Researcher: The target is DNA damage-inducible protein I from Plesiomonas shigelloides: MRVEVSIDRNLSLPAHFEQRLHSVLSEQLNRYFDEPSVLIKRGANGLSVSRATKEERERVEEILQEVWESADEWLEE

The starting nanobody, numbered sequentially rather than by an antibody scheme, is: QLQLVESGGGLVQAGGSMRLSCAASRNIDLYQVGWHRQAPGKQRELVAKISILLKTYADSVKGRFTISRDNTKNTVYLQMNSLKVEDTAVYYCAASEPGSRTPYWGQGTQVTVSS

Co-folded model of the target and the binder:
């Protein structure tokens, strides 16, 4: 499984946002999937999940939403 | 306080298109912003939401509606295509800070789709 998160290059992001997002997202994905590859990049806003079934892509979207809902915990550190 | 002002609603024929705008009184780049709608006699339901990480749509609007943002204007849009009579509702903008579950709400804008 390969998960690519593209963040709008025009957004001003807090310090270390990409590193923290990569860490939290990798940790959560490893609970459900075997050896997921995670890439965070700047470009156009988008999510790409390759080497995954429709059901797996839907679960990745749910995990991303949960990661964002806890962002007050990982954005501040 | 964050203020949200919706605009762009009105009367449109079925099959038509309409774009709603939600203008924020300050920067909302890190906010999760959503469009909700409430038809007469129904519960308010999520239509679409956007965050830094992803966009989400209700099944009933997938492929027809597109949420987007213009960060230079502190504005979030809902592009509605292929409108149906069942899309008739008051549409509300809601915005919440990262990790917050208590959104700020706008006043709503009426969308009426006629056959």
């Amino acid at each position: 499984m390969r998960v690519e998160v593209s963040i709008d290059r025009n957004l001003s992001l807090p310090a270390h946002f990409e590193q923290r997002l990569h860490s939290v997202l990798s940790e959560q994905l490893n609970r459900y999937f075997d050896e997921p590859s995670v890439l965070i990049k700047r470009g156009a806003n988008g999510l790409s999940v390759s080497r995954a079934t429709k059901e797996e892509r839907e679960r990745v979207e749910e995990i991303l939403q949960e990661v964002w809902e806890s962002a007050d915990e990982w954005l501040e550190e | 306080q964050l203020q949200l002002v919706e605009s762009g609603g009105g009367l449109v024929q079925a099959g038509g298109s309409m774009r709603l705008s939600c203008a924020a009184s300050r920067n909302i780049d890190l906010y999760q912003v959503g469009w909700h709608r409430q038809a007469p006699g129904k519960q308010r339901e999520l239509v679409a939401k956007i965050s830094i990480l992803l966009k989400t749509y209700a099944d009933s609007v997938k492929g027809r509606f597109t949420i987007s943002r213009d960060n230079t204007k502190n504005t979030v849009y809902l592009q509605m295509n292929s409108l149906k009579v069942e899309d008739t509702a008051v549409y509300y903008c809601a915005a919440s800070e990262p990790g917050s579950r208590t959104p700020y709400w706008g006043q709503g804008t009426q969308v009426t789709v006629s056959s």

Modeller: All the structures and binding effects discussed here are computed, not measured.

Researcher: With the starting nanobody as the template, is binding preserved in the variant with Ser51→Gly and Leu53→Ile?

Modeller: No, it's predicted to be reduced. Both CDR2 residues rest against the target's Trp68, and Leu53 also reaches its Leu21 and Leu64. The variant has no reliable modelled position on the target. Glycine removes a side chain and isoleucine branches closer to the backbone, so either could disturb that packing.

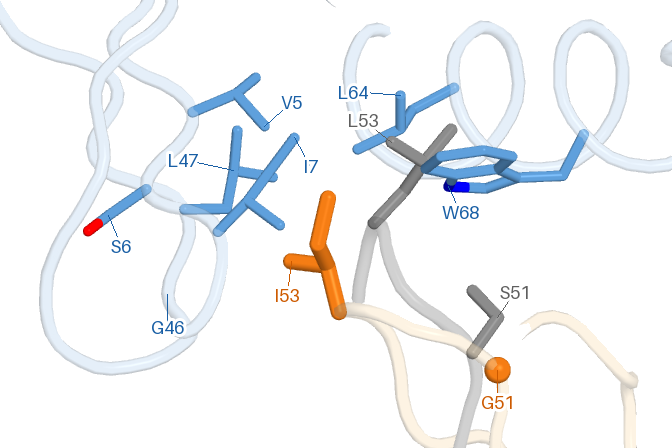
Ser51→Gly and Leu53→Ile near target Leu64 and Trp68, with old side chains in gray, new ones in orange and target residues in blue. The close-ups each come from a single predicted structure, whose polar contacts are dashed; the text counts only contacts that most of the models share.

Researcher: Would Ser96→Arg hurt how this binder sticks to the target?

Modeller: Yes, it's predicted to hurt on this template. Ser96, in CDR3, makes no consistent contact with the target, and with arginine the binder's placement becomes uncertain. The contacts don't explain the loss.

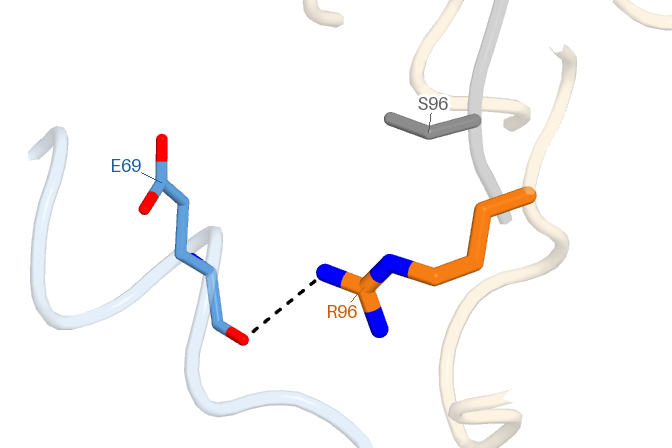
Ser96→Arg, shown with target Glu69.

Researcher: True or false: Pro98→Leu strengthens binding.

Modeller: False; predicted binding is essentially unchanged. This CDR3 proline touches target Trp68, while leucine also reaches the target's Phe17, Ala71 and Leu75. The binder shifts, gaining contacts with target Asn45 and a salt bridge from its Lys49 to target Glu69. However, binder Ser51 leaves Trp68, and binder Ile52 leaves the target's Ile7 and Phe17. Gains and losses seem to cancel, and the template keeps proline.

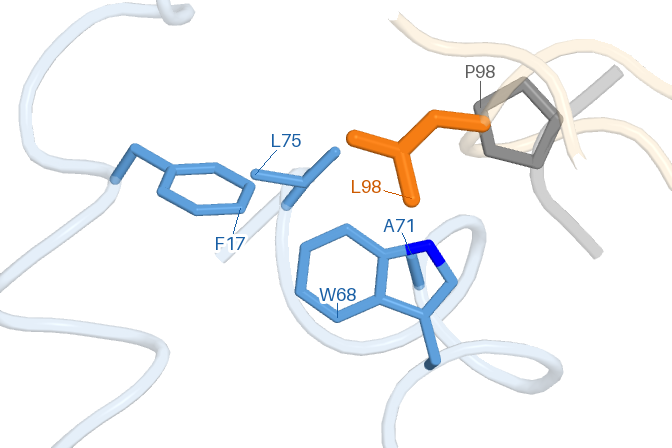
Pro98→Leu among target Phe17, Trp68, Ala71 and Leu75.

Researcher: Is binding preserved in the Arg101→Pro variant?

Modeller: No, it's expected to fall. Arg101 in CDR3 has no lasting target contact, yet the variant lacks a convincing binding arrangement. Proline may constrain the loop, or the lost positive charge may matter near an acidic part of the target.

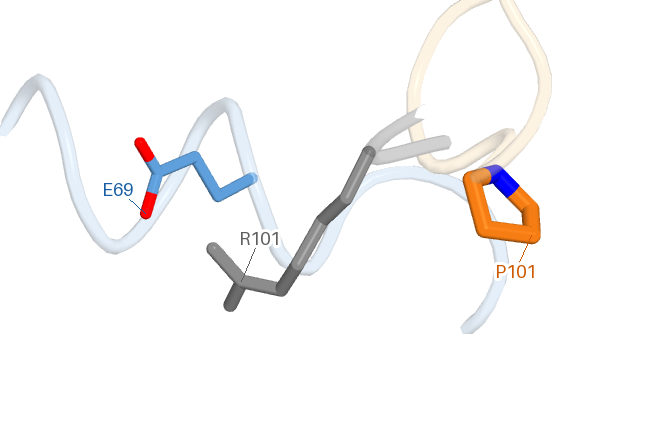
Arg101→Pro, shown with target Glu69.

Researcher: Would Ile52→His together with Pro98→Met hurt binding?

Modeller: Yes, the pair is predicted to hurt, leaving no dependable fit. Ile52 in CDR2 sits in a hydrophobic patch formed by the target's Ile7, Leu11, Leu13, Phe17 and Trp68. A polar histidine ring plausibly suits that patch poorly, though replacing the binder's rigid Pro98 beside Trp68 could also contribute.

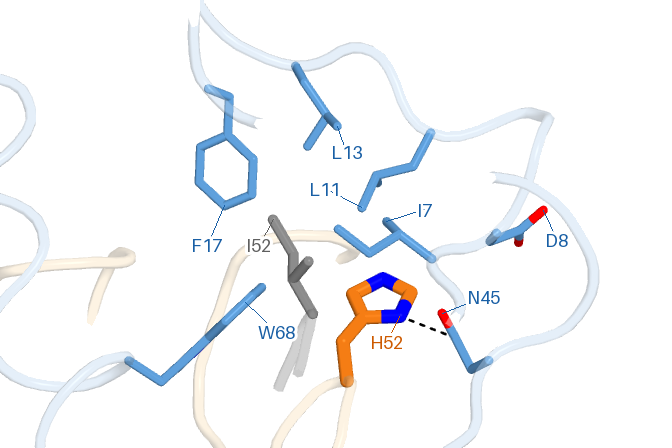
Ile52→His among target Ile7, Leu11, Leu13, Phe17 and Trp68.

Researcher: True or false: Ile52→Val with Leu54→Asp strengthens binding.

Modeller: False; modelled binding gets weaker, and the variant's contacts are uncertain. Valine shortens the side chain in that hydrophobic patch, while aspartate puts a charge where the binder's Leu54 lies against target Leu64. Burying a charge is usually costly, but this variant can't separate the two effects.

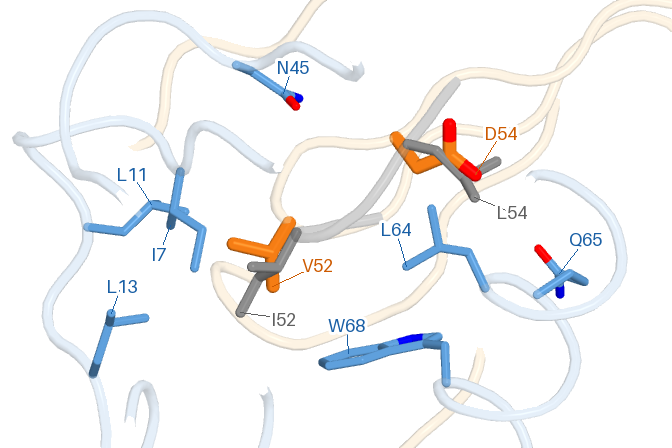
Ile52→Val and Leu54→Asp overlaid on the template's pose, with target Ile7, Leu11 and Leu64.

Researcher: Is binding preserved with Ser51→Trp?

Modeller: No, it's predicted to drop. The binder's small serine fits beside target Trp68, whereas the tryptophan variant can't be placed with confidence. There is probably too little room for its double ring.

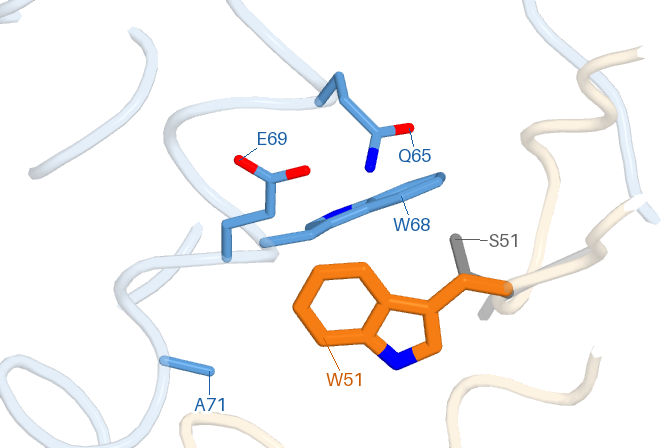
Ser51→Trp beside target Gln65, Trp68 and Glu69.

Researcher: Would Gly99→Asn plus Arg101→Tyr hurt the binder's hold?

Modeller: Yes, that's expected to hurt, and no clear bound arrangement emerges. In CDR3, Gly99 only grazes the target's Trp68, Glu69, Ala71 and Asp72, and Arg101 has no regular partner. Added bulk at 99 or lost charge at 101 might be responsible; the contacts don't settle it.

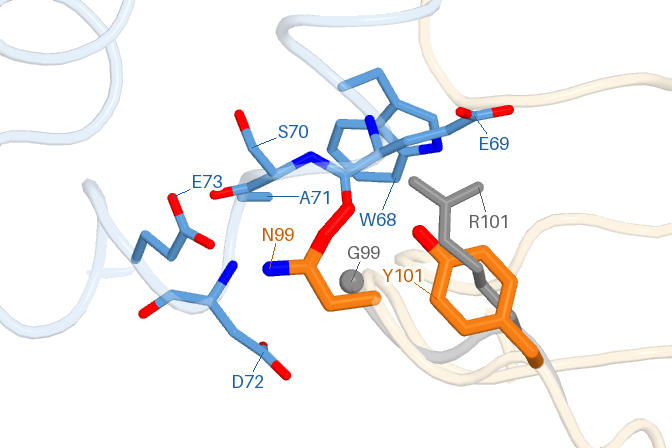
Gly99→Asn and Arg101→Tyr with the target stretch from Trp68 to Glu73.

Researcher: True or false: Gln32→Ile strengthens binding.

Modeller: False; computed binding weakens. Gln32 in CDR1 hydrogen-bonds to target Gln65 and leans on target Trp68. An isoleucine side chain can't make that bond, which may be why the variant has no well-defined fit.

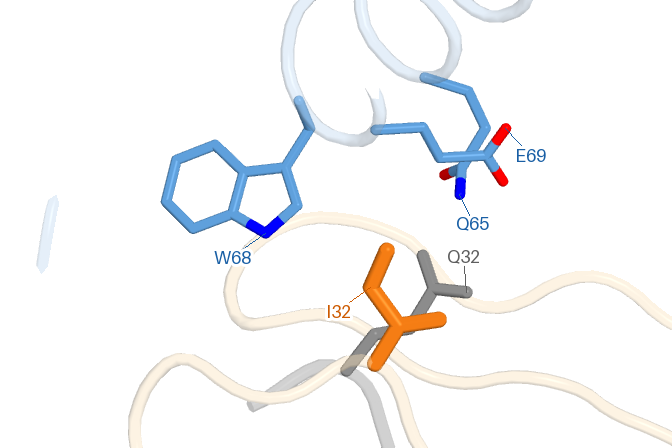
Gln32→Ile near target Gln65, Trp68 and Glu69.

Researcher: Is binding preserved in the Ser51→Asn variant?

Modeller: Preserved and greatly improved, according to the prediction. Asparagine keeps serine's contact with target Trp68, adds a hydrogen bond to target Gln65, and bonds through its backbone to target Asn45. Its amide seems long enough to reach a polar partner without crowding the tryptophan. This variant becomes the template.

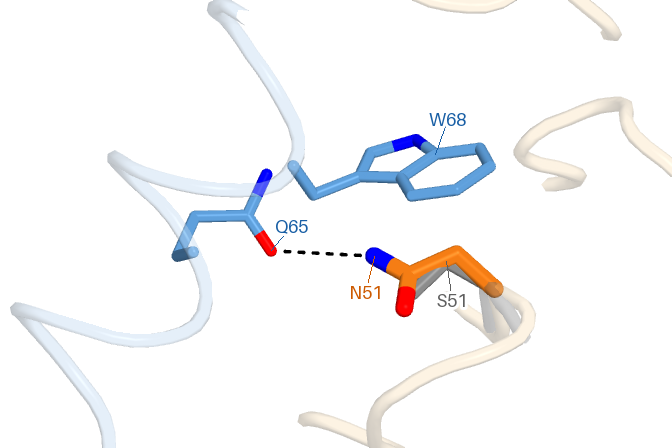
Ser51→Asn beside target Gln65 and Trp68.

Researcher: Would Gly99→Ser hurt how this template sticks?

Modeller: No, it's predicted to help, actually. Where glycine only brushes the target's Trp68, Glu69 and Asp72, serine hydrogen-bonds to Asp72. A small hydroxyl group is a good partner for a carboxylate, which probably explains the gain. Elsewhere, binder Pro98 picks up target Ala71, while binder Ile52 loses touch with Trp68. Ser99 joins Asn51 in the template.

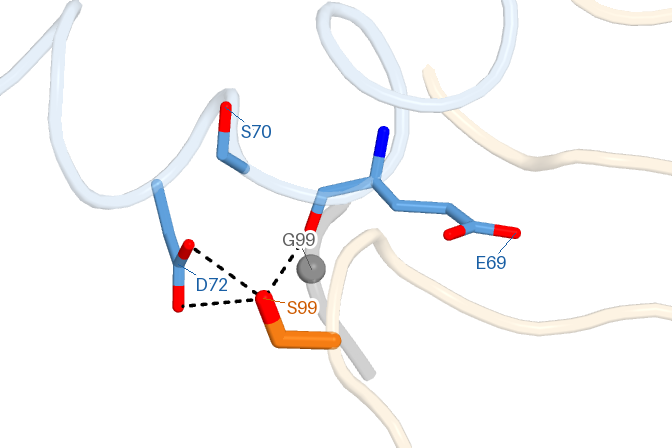
Gly99→Ser near target Glu69, Ser70 and Asp72.

Researcher: True or false: Asn51→Glu strengthens binding.

Modeller: False; predicted binding gets much weaker. Asparagine's bonds to the target's Gln65 and Asn45 give way to an uncertain placement. Glutamate is longer, its side chain can't donate a hydrogen bond, and it would bring a negative charge against target Trp68. Polarity alone apparently isn't enough here.

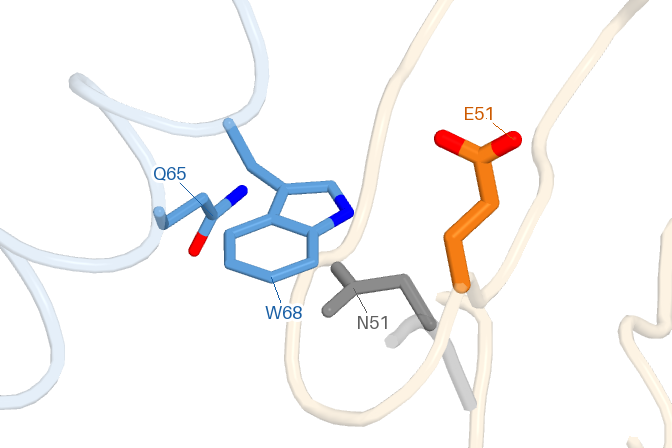
Asn51→Glu beside target Gln65 and Trp68.

Researcher: Is binding preserved with Asn51→Met?

Modeller: No, it's predicted to fall sharply. Methionine still lies against the target's Gln65 and Trp68, but both of asparagine's hydrogen bonds disappear. Binder Gln32 also loses its bond to Gln65 and its contact with Trp68. Binder Ile52 trades target Leu13 for Trp68, and binder Leu53 gains the target's Val5 and Asn45. That extra packing seems a poor substitute for the hydrogen-bond network.

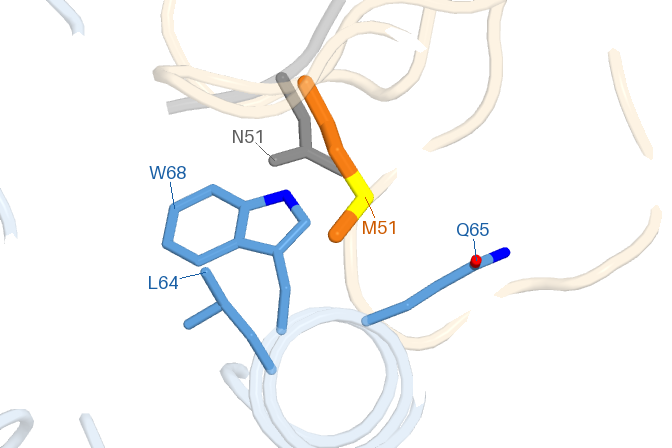
Asn51→Met beside target Leu64, Gln65 and Trp68.

Researcher: Would Asp29→Ile with Ile52→Phe hurt binding?

Modeller: Yes, it's expected to hurt badly, with no trustworthy fit remaining. Asp29 in CDR1 touches target Leu11, while binder Ile52 nestles among the target's Ile7, Leu11, Leu13 and Phe17. Phenylalanine may overfill that space, although the change at 29 could share the blame.

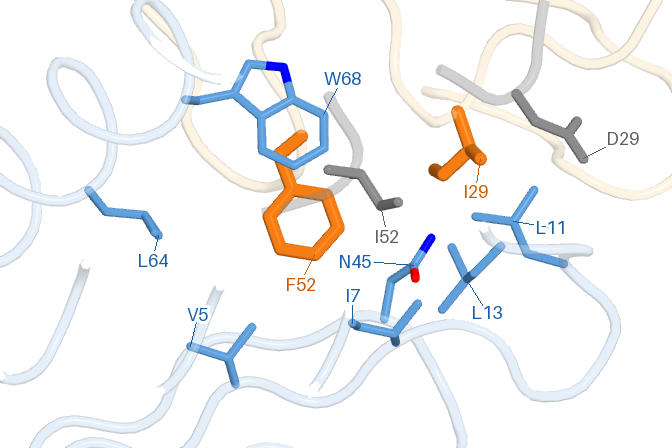
Asp29→Ile and Ile52→Phe with target Ile7, Leu11, Leu13 and Trp68.

Researcher: True or false: Ile52→Val with Ser96→Arg strengthens binding.

Modeller: True, predicted binding improves, and both changes enter the template. Binder Ser96 hardly reaches target Trp68, but arginine lies against it and forms a salt bridge with target Glu69. Valine gives up target Leu13 while keeping the target's Ile7, Leu11 and Phe17 and its own backbone bond to target Asn45.

The salt bridge is a plausible source of the gain, but neither change appears alone on this template. Both occur in weaker variants of the starting design, arginine by itself and valine with Leu54→Asp. Perhaps Asn51 and Ser99 now hold the binder where arginine can reach its partners.

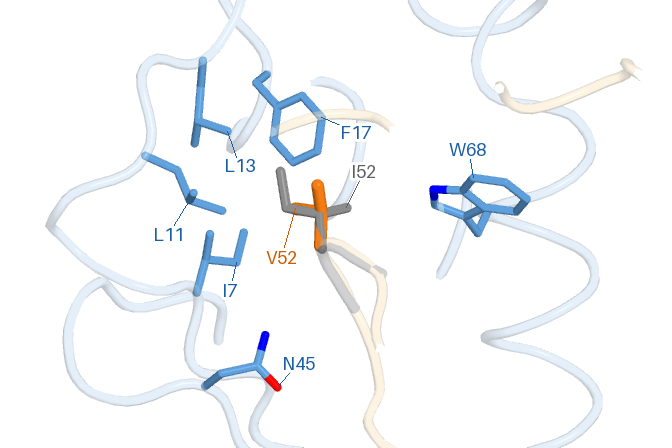
Ile52→Val among target Ile7, Leu11, Leu13, Phe17 and Asn45.

Researcher: Is binding preserved in the Asn51→Trp variant?

Modeller: No, it's greatly reduced in the prediction, and the binder has no settled position. Tryptophan removes the amide that bonds to target Gln65 and probably crowds target Trp68, consistent with its effect in place of serine. The template keeps Asn51.

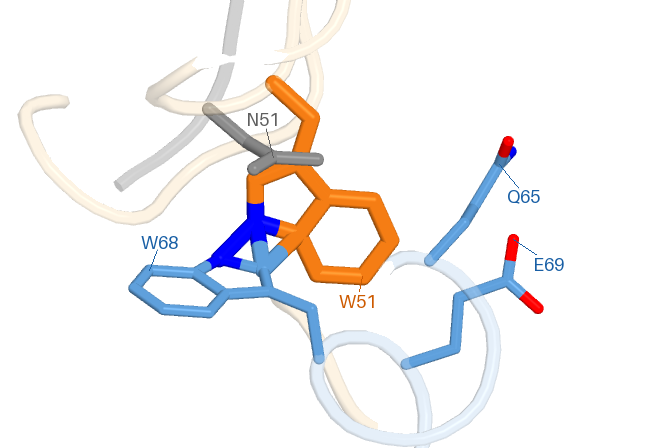
Asn51→Trp beside target Gln65, Trp68 and Glu69.

Researcher: Which design ranks best overall?

Modeller: The one carrying Ser51→Asn, Ile52→Val, Ser96→Arg and Gly99→Ser, which has a confidently modelled interface and is predicted to bind far better than the start. Its sequence is: QLQLVESGGGLVQAGGSMRLSCAASRNIDLYQVGWHRQAPGKQRELVAKINVLLKTYADSVKGRFTISRDNTKNTVYLQMNSLKVEDTAVYYCAAREPSSRTPYWGQGTQVTVSS

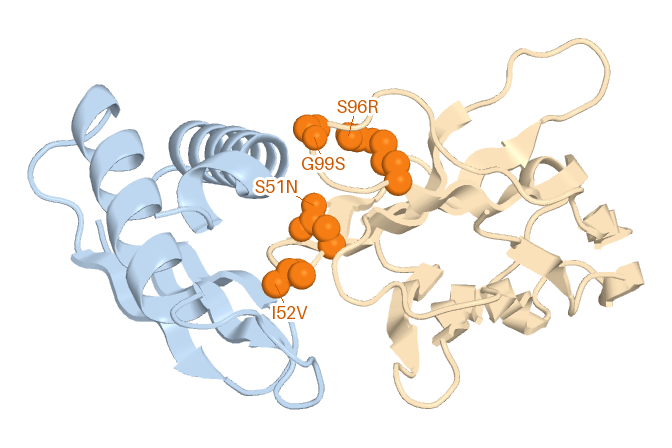
The whole final complex, with the target in pale blue, the binder in pale orange and the side chains that differ from the start as orange spheres.

Researcher: What does this target want from a binder?

Modeller: The predictions favor close hydrophobic packing bordered by well-placed polar bonds. The target's helical Trp68 is the hub, touched by binder Gln32, Asn51, Leu53, Arg96 and Pro98. The clearest preference is a compact, neutral amide at binder position 51, which joins Gln32 in bonding to target Gln65.

Beside it, they favor aliphatic CDR2 side chains. Binder Val52 meets the target's Ile7, Leu11 and Phe17, and isoleucine also fits there. Binder Leu53 covers the target's Phe17, Leu21, Leu64 and Val67, while binder Leu54 meets its Leu47 and Glu61. In CDR3, they favor partners for the target's acids: serine at 99 for Asp72 and, alongside the other retained changes, arginine at 96 for Glu69.

They argue against bulky, acidic or purely hydrophobic residues at binder position 51, isoleucine at 32 and proline at 101. Rings at 52 and a negative charge at 54 also look unfavorable, though that evidence comes only from paired changes. Extra packing brings no predicted gain with leucine at 98 or methionine at 51, where it comes at the cost of existing contacts.